# Mutational analysis of a minibinder against a DUF7696 family protein

The target was a DUF7696 family protein from Burkholderiaceae, or possibly one domain of it.

Target sequence: MLLKNNLDTRIAEVIRSRISEERAYFDTSSPQWREQCEAADAATRTERERGVLLSHITETRGHATAERISRNAEAYRKSAIFFLETVSKRPRGGLLTFSANC

Starting binder sequence: MSEEEEKLAEELIKLAEKYAKSERLEKLVEQMKKAVKRAPPERKARVVLLFLSRIYDILMEEVSPDKWEEVKEKLHEIKAKLLDLEASQ

A model of the two together, with the target as the first chain:
Amino acid sequence: MLLKNNLDTRIAEVIRSRISEERAYFDTSSPQWREQCEAADAATRTERERGVLLSHITETRGHATAERISRNAEAYRKSAIFFLETVSKRPRGGLLTFSANC
Amino acid sequence: MSEEEEKLAEELIKLAEKYAKSERLEKLVEQMKKAVKRAPPERKARVVLLFLSRIYDILMEEVSPDKWEEVKEKLHEIKAKLLDLEASQ
């Protein structure tokens, strides 16, 4: 229970950090950027909340839009897990306190 | 203009282009080269890590399933080196 909540929190933190930094390198005025932000938001939600959000998007904006957001949200989560798996395999002291070890 | 960070960026590009050929990847690689060149030396490793995330997304979709685990392992090696460089700054 606690470990699962911590992992979900860390996944959300990775995704939020990524989207925040991407603002410097991608066109934030584009519809594509807005859809990426929606996907990142969906990816940070619980599985139940994400399902509710995607159902609402399907009803209001169509199945094709909901599918793109769903695929991109899953990509965000898989990429975040990839980064966290690498972090989990490294010595925790070095990864937990980057600024302190520098 | 850290040589190590730029070398790792080139390794990442070479890896991605070995396993995928698409207009999407080509455009991303050009954006990455510009971003790394423009970044201050202390931020170059972080910039490469950010683009590694986008390259991961593309490769996950485009690399054949029988090669994907090999590609992930190589991405892990590049990511680990970048994290070490970032921590040393």
């Amino acid at each position: 229970m606690l470990l699962k909540n911590n992992l979900d929190t860390r996944i959300a933190e990775v995704i939020r950090s990524r989207i925040s930094e991407e603002r410097a390198y991608f066109d934030t005025s584009s519809p594509q950027w807005r859809e990426q932000c929606e996907a990142a938001d969906a990816a940070t939600r619980t599985e139940r909340e994400r399902g509710v959000l995607l159902s609402h998007i399907t009803e209001t904006r169509g199945h094709a839009t909901a599918e793109r957001i769903s695929r991109n949200a899953e990509a965000y989560r898989k990429s975040a897990i990839f980064f966290l798996e690498t972090v989990s395999k490294r010595p925790r002291g070095g990864l937990l306190t980057f600024s302190a070890n520098c | 203009m850290s040589e190590e960070e730029e070398k790792l960026a080139e390794e990442l590009i070479k890896l991605a282009e070995k396993y995928a050929k698409s207009e999407r990847l080509e455009k991303l690689v050009e954006q990455m080269k510009k971003a790394v060149k423009r970044a201050p030396p202390e931020r170059k490793a972080r910039v490469v890590l950010l683009f590694l995330s986008r390259i991961y997304d593309i490769l996950m979709e485009e690399v054949s399933p029988d090669k994907w685990e090999e590609v992930k392992e190589k991405l892990h090696e590049i990511k680990a080196k970048l994290l070490d460089l970032e921590a040393s700054q």

All structures and binding outcomes described here were predicted by a model, and none was measured experimentally.

Round 1. According to the model, L75H+L83R probably impaired recognition of the target severely relative to the starting design, the first template. On binder helix 4, L75 had grazed target F82, and L83 had grazed target T86, R90 and F98. The variant could not be placed reliably, so its contacts were unknown. Polar replacements may have suited these partly hydrophobic surroundings poorly, and binder R83 may have been repelled by target R90.

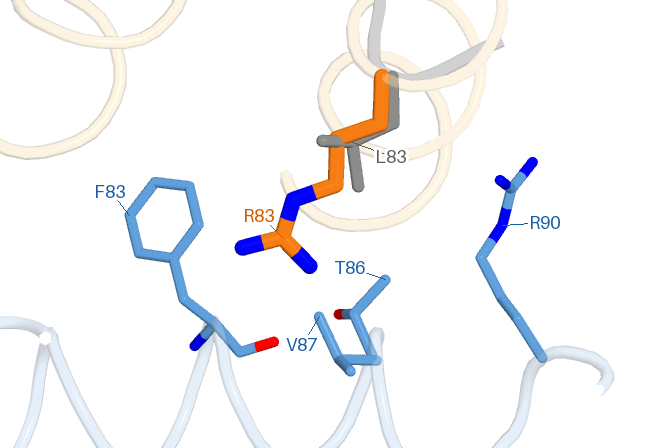
L83R overlaid on the template pose near target F83, T86, V87 and R90, with the old side chain in gray, the new one in orange and target residues in blue. Here and below, any dashes link polar atoms that lie close in one sampled model; the description keeps to bonds found in a majority of the models.

Round 2. Turning to Y56W+K79E, the pair was predicted to hurt binding greatly. Binder Y56, on helix 3, had rested against target S79 and F82. Binder K79, on helix 4, had lain against target F82, F83 and T86 and hydrogen-bonded to the F83 backbone. No dependable complex emerged. The larger indole may have crowded its site, or the carboxylate may have been unfavorable beside the aromatic rings.

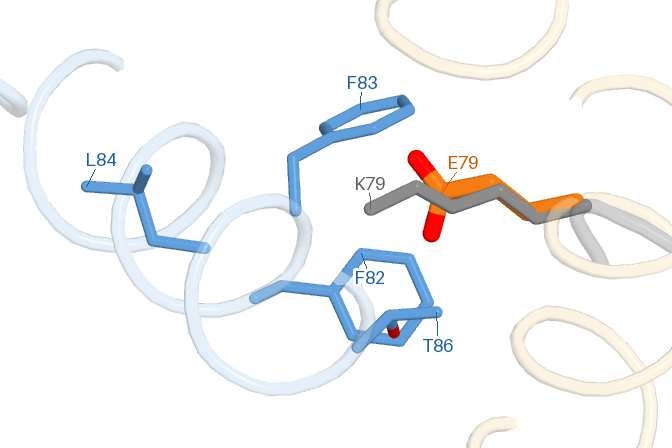
K79E overlaid on the template pose, with target F82, F83, L84 and T86.

Round 3. The binder was modified through K79E+L83F, and its predicted affinity fell sharply. Binder E79 still touched target F82 and T86 and hydrogen-bonded to T86, but lost the lysine's contacts with target F83. The new phenylalanine packed against target F83, T86 and V87, while binder L50 lost contact with target R18 and E22. Closer local packing thus brought no net benefit. K79E, shared with round 2, was a plausible cause but was not tested alone.

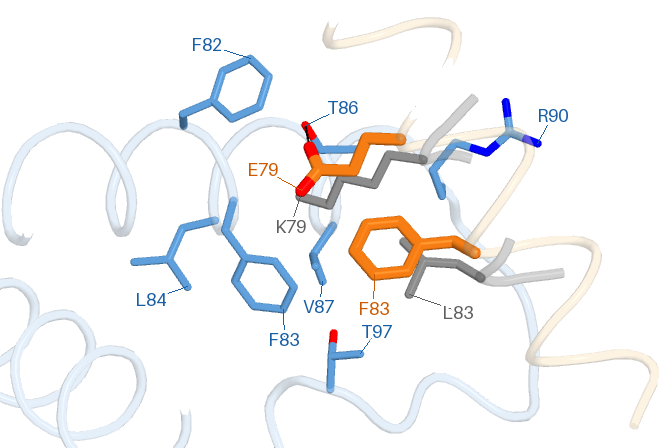
K79E+L83F, with target residues including F82, F83, T86 and V87.

Round 4. Variant V47L+H76Y showed a large loss of predicted affinity. Binder V47, on helix 3, had contacted target Y25, and binder H76, on helix 4, had packed against target F82 and T86 with a hydrogen bond to the latter. Both replacements were larger and may have disturbed the fit, although the variant's placement was too uncertain to show this.

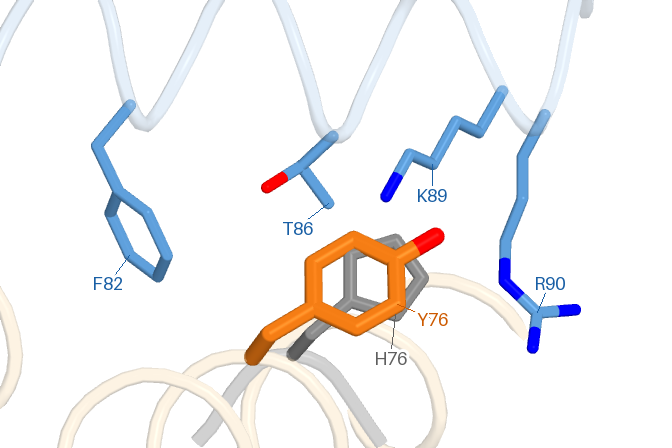
H76Y, with target F82, T86, K89 and R90.

Round 5. L50E+Y56W was predicted to make a much looser binder than the template, with no well-defined binding mode. Binder L50, on helix 3, had sat among target R18, E21, E22 and Y25. A glutamate there would replace a hydrophobic contact with a negative charge beside two acidic residues. Y56W again enlarged the ring facing target S79 and F82, so either mutation could have been responsible.

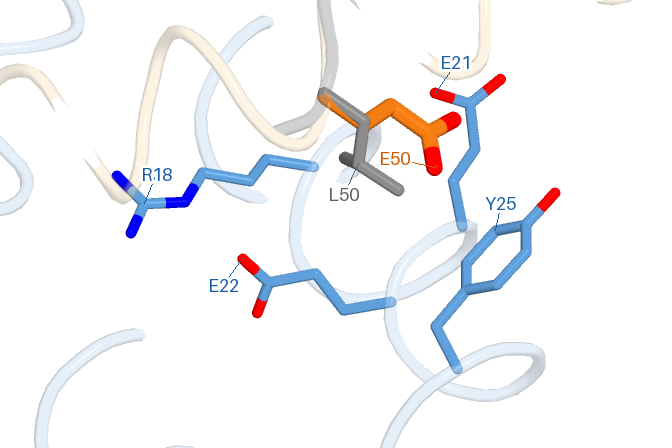
L50E overlaid on the template pose, with target R18, E21, E22 and Y25.

Round 6. The computed affinity conferred by L49A+L52F trailed far behind that of the template. Both helix 3 leucines had made only marginal contact, L49 with target F83 and L52 with target F82 and F83. These light contacts did not explain so large an effect, and the variant had no trustworthy pose. Changing side-chain volume may have altered the packing of the binder itself.

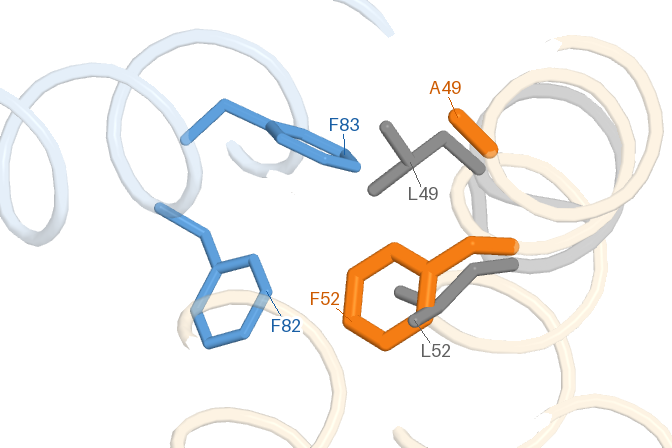
L49A+L52F overlaid on the template pose, with target F82 and F83.

Round 7. In the model, L75F+D84S probably weakened recognition of the target substantially. On binder helix 4, L75 had lightly touched target F82, and D84 had formed a salt bridge with target R90. Serine could not preserve that charge pair, and phenylalanine may have been too bulky. Neither explanation could be checked, because the modelled complex was unreliable.

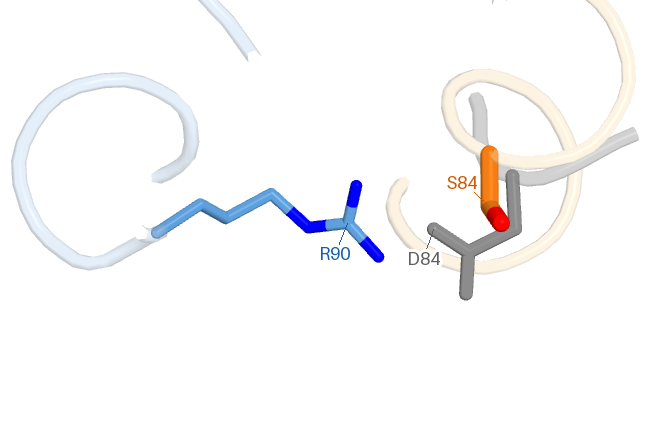
D84S overlaid on the template pose, with target R90.

Round 8. As for V47K+Y56A, the mutations were predicted to hurt binding severely. Binder V47 had offered a small hydrophobic surface to target Y25, and binder Y56 a broad ring to target S79 and F82. The variant found no convincing orientation. Adding a charge at one site and removing the ring at the other plausibly weakened helix 3 at both aromatic contacts.

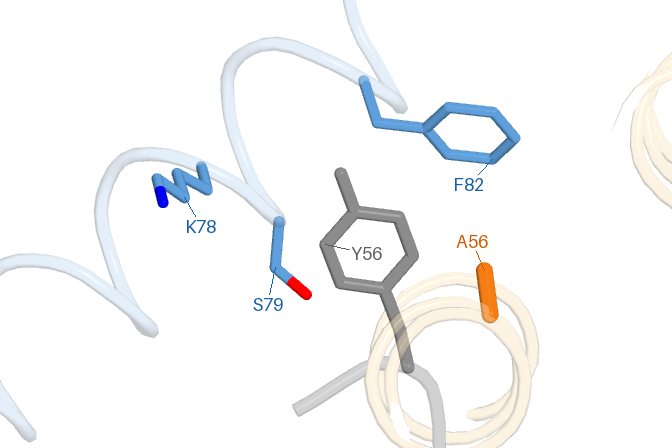
Y56A, with target K78, S79 and F82.

Round 9. With S53E+A87D, the binder's expected affinity dropped steeply. Binder S53, on helix 3, had sat against target R18, whereas A87, on helix 4, had no persistent target contact. Glutamate could in principle have paired with the arginine, but no credible pose was obtained. Position 53 may have lacked room for a longer, charged side chain.

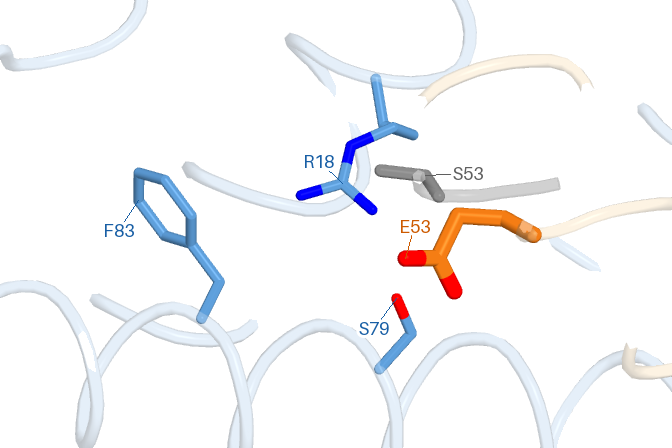
S53E, with target R18, S79 and F83.

Round 10. Variant H76R+A87E gave a gain in predicted affinity and became the template. Binder R76 retained the histidine's packing against target F82 and exchanged its contacts with T86 for a salt bridge to target E85. Binder E87 brushed target R92, where alanine had made no lasting contact. Arginine can lay its long chain against a ring while its charged tip reaches a carboxylate, which may explain the gain, although the two mutations were not separated.

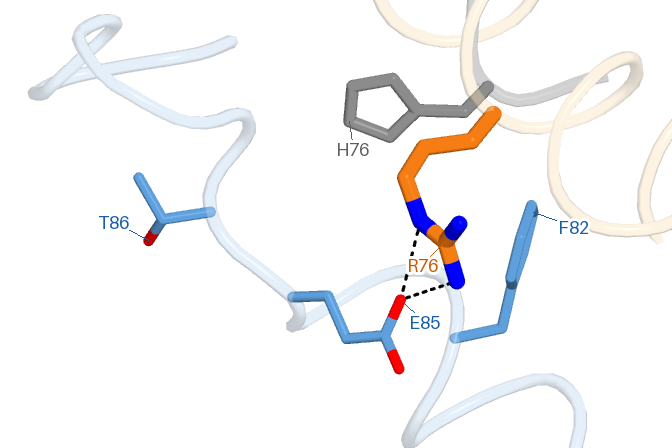
H76R, with target F82, E85 and T86.

Round 11. R54A+E86Q likely made a looser binder than the template, as modelled. Binder R54, on helix 3, had formed a salt bridge with target E22 and packed against F26, despite lying near the like-charged target R18. Alanine only skimmed target R18 and E22. On helix 4, binder position 86 traded a faint contact with target G94 for one with F98. The arginine's favorable contacts appeared to outweigh any repulsion.

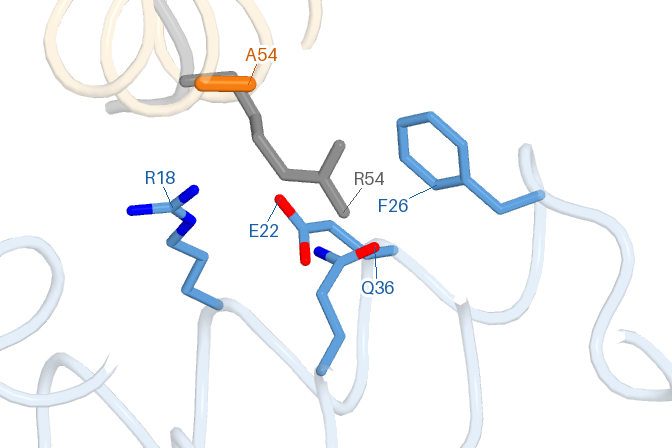
R54A, with target R18, E22, F26 and Q36.

Round 12. The predicted affinity conferred by L50K+F51Y fell far short of the template's, and the binding geometry was unresolved. Binder L50 had nestled among target R18, E21, E22 and Y25, and its helix 3 neighbor F51 had also touched Y25. Together with round 5, this suggested that position 50 favored a hydrophobic side chain over either charge, though the added hydroxyl at position 51 may also have contributed.

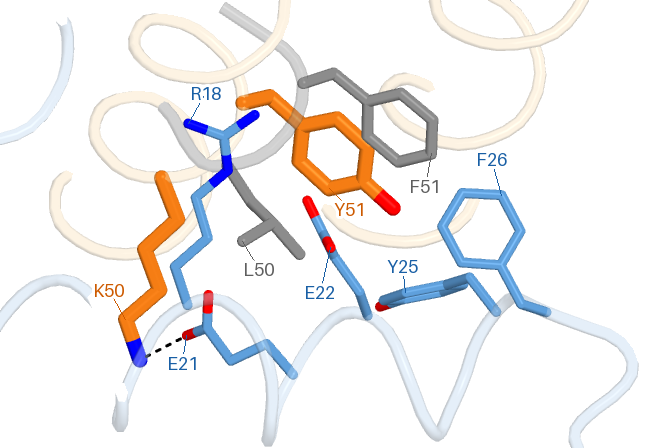
L50K+F51Y, with target R18, E21, E22, Y25 and F26.

Round 13. Per the model, Y56F+K79A probably enhanced recognition of the target, and both mutations joined the template. Binder F56 kept the contacts with target S79 and F82 and added K78. Binder A79 gave up the lysine's packing and its backbone hydrogen bond, by then made to target F82, and only grazed target F82, F83 and T86. Elsewhere, binder R43 gained a salt bridge with target E21, binder L75 packed against target F82, and binder R76 hydrogen-bonded to the F82 backbone. The smaller side chains may have let the helices settle more favorably. Since the lysine was dispensable here, any harm from K79E more likely arose from the introduced glutamate.

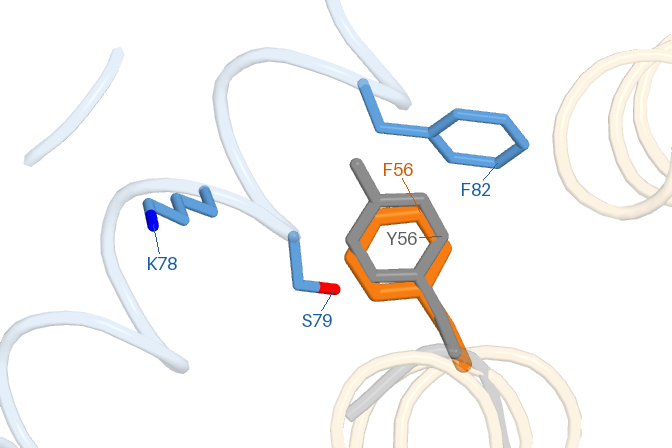
Y56F, with target K78, S79 and F82.

Round 14. In the case of E5A+S64E, predicted binding was essentially unchanged, and the template was retained. Neither binder position 5, on helix 1, nor position 64, in a loop, contacted the target consistently before or after mutation. The salt bridge between binder R43 and target E21 disappeared, suggesting that it contributed little.

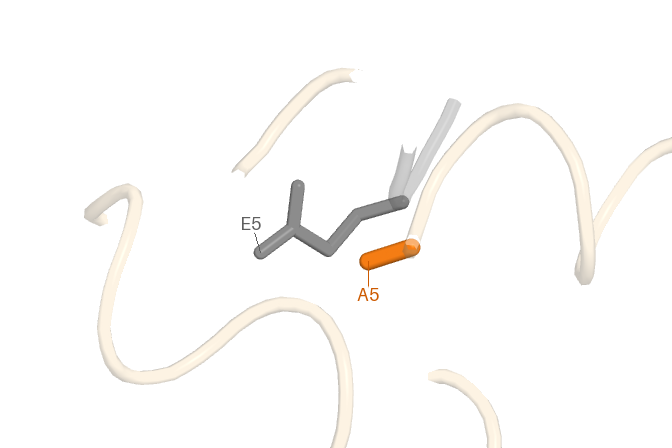
E5A, with no target residue close enough to be drawn.

Round 15. When the binder was modified through L49S+L83I, its computed affinity held roughly steady, and the pair was not adopted. Binder S49 lost the leucine's packing against target F83. Binder I83 kept contact with target R90 and extended it to F83, T86 and V87. Binder A79 also gained packing against target F82, while binder L50 lost it with target E22. These gains and losses may have cancelled. Tolerance of a small residue at position 49 pointed to L52F as the likelier problem in round 6.

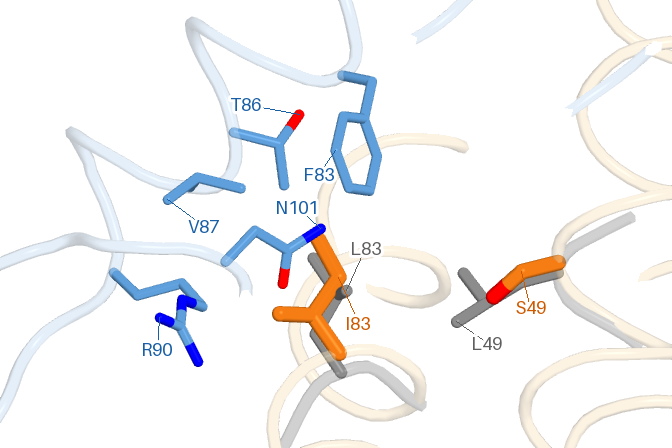
L49S+L83I, with target F83, T86, V87, R90 and N101.

Round 16. Variant R43I+F51L showed approximate parity in predicted affinity and was not carried forward. Both helix 3 positions ceased to contact the target steadily, removing the salt bridge from R43 to target E21 and the packing of F51 against target Y25. Binder L28, V47 and L50 also lost contacts with target F26, Y25 and R18, respectively. The contacts did not explain why these losses cost so little.

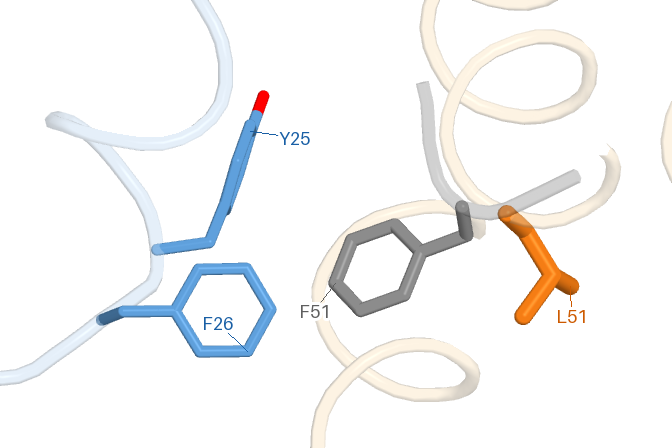
F51L, with target Y25 and F26.

Round 17. L52W+E87Y was expected to make the binder far looser than the template. Binder W52 kept the leucine's contact with target F83 and added F82, while binder Y87 lay against target R92 in place of the glutamate's salt bridge to R90. Binder D57 gained a hydrogen bond to target S79, but binder R43, F56 and L75 lost their interactions with target E21, K78 and F82, respectively. As with L52F, a large ring may have displaced neighboring side chains, and the missing charge pair may have added to the loss.

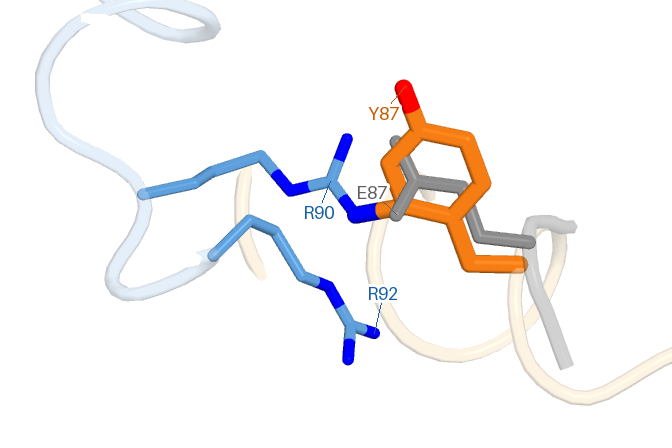
E87Y, with target R90 and R92.

The best design was the round 13 template, carrying Y56F+H76R+K79A+A87E. Its interface was modelled with confidence, and its predicted binding was far better than that of the starting design.

Final binder sequence: MSEEEEKLAEELIKLAEKYAKSERLEKLVEQMKKAVKRAPPERKARVVLLFLSRIFDILMEEVSPDKWEEVKEKLREIAAKLLDLEESQ

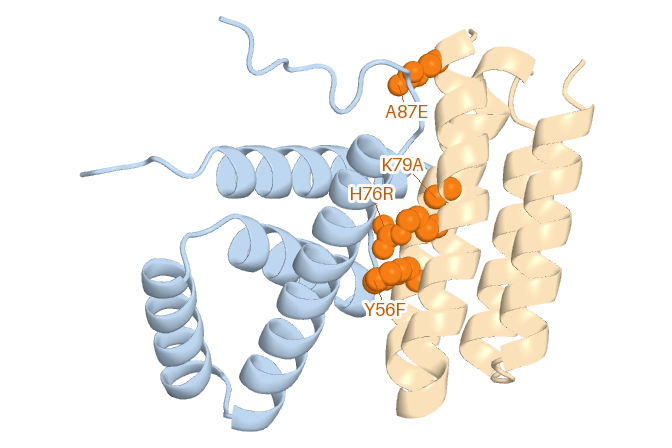
The final complex, with the target in pale blue, the binder in pale orange and the side chains of Y56F+H76R+K79A+A87E as orange spheres.

The predictions favored a binder whose helices 3 and 4 covered two aromatic patches of the target, with salt bridges around them. At target Y25 and F26, packing came from hydrophobic binder V47 and L50, supported by L28, Q31 and A35 on helix 2. Nearby, binder R46, R54 and D57 paired with target E21, E22 and R18, respectively. Around target F82 and F83, the preferred binder had phenylalanine at 56, leucines at 52 and 75, and small residues at 53 and 79. Arginine at binder position 76 reached both target F82 and E85, and acidic residues at binder positions 84 and 87 paired with target R90. Binder positions 5, 43, 49, 51, 64 and 83 each tolerated at least one substitution.

The predictions disfavored binders with a charge at 47 or 50, glutamate at 53 or 79, aromatic rings at 52 or 75, or tryptophan or alanine at 56, as well as those that gave up the salt bridges at 54, 84 or 87. Because every round changed two residues, these preferences for individual positions remained inferences.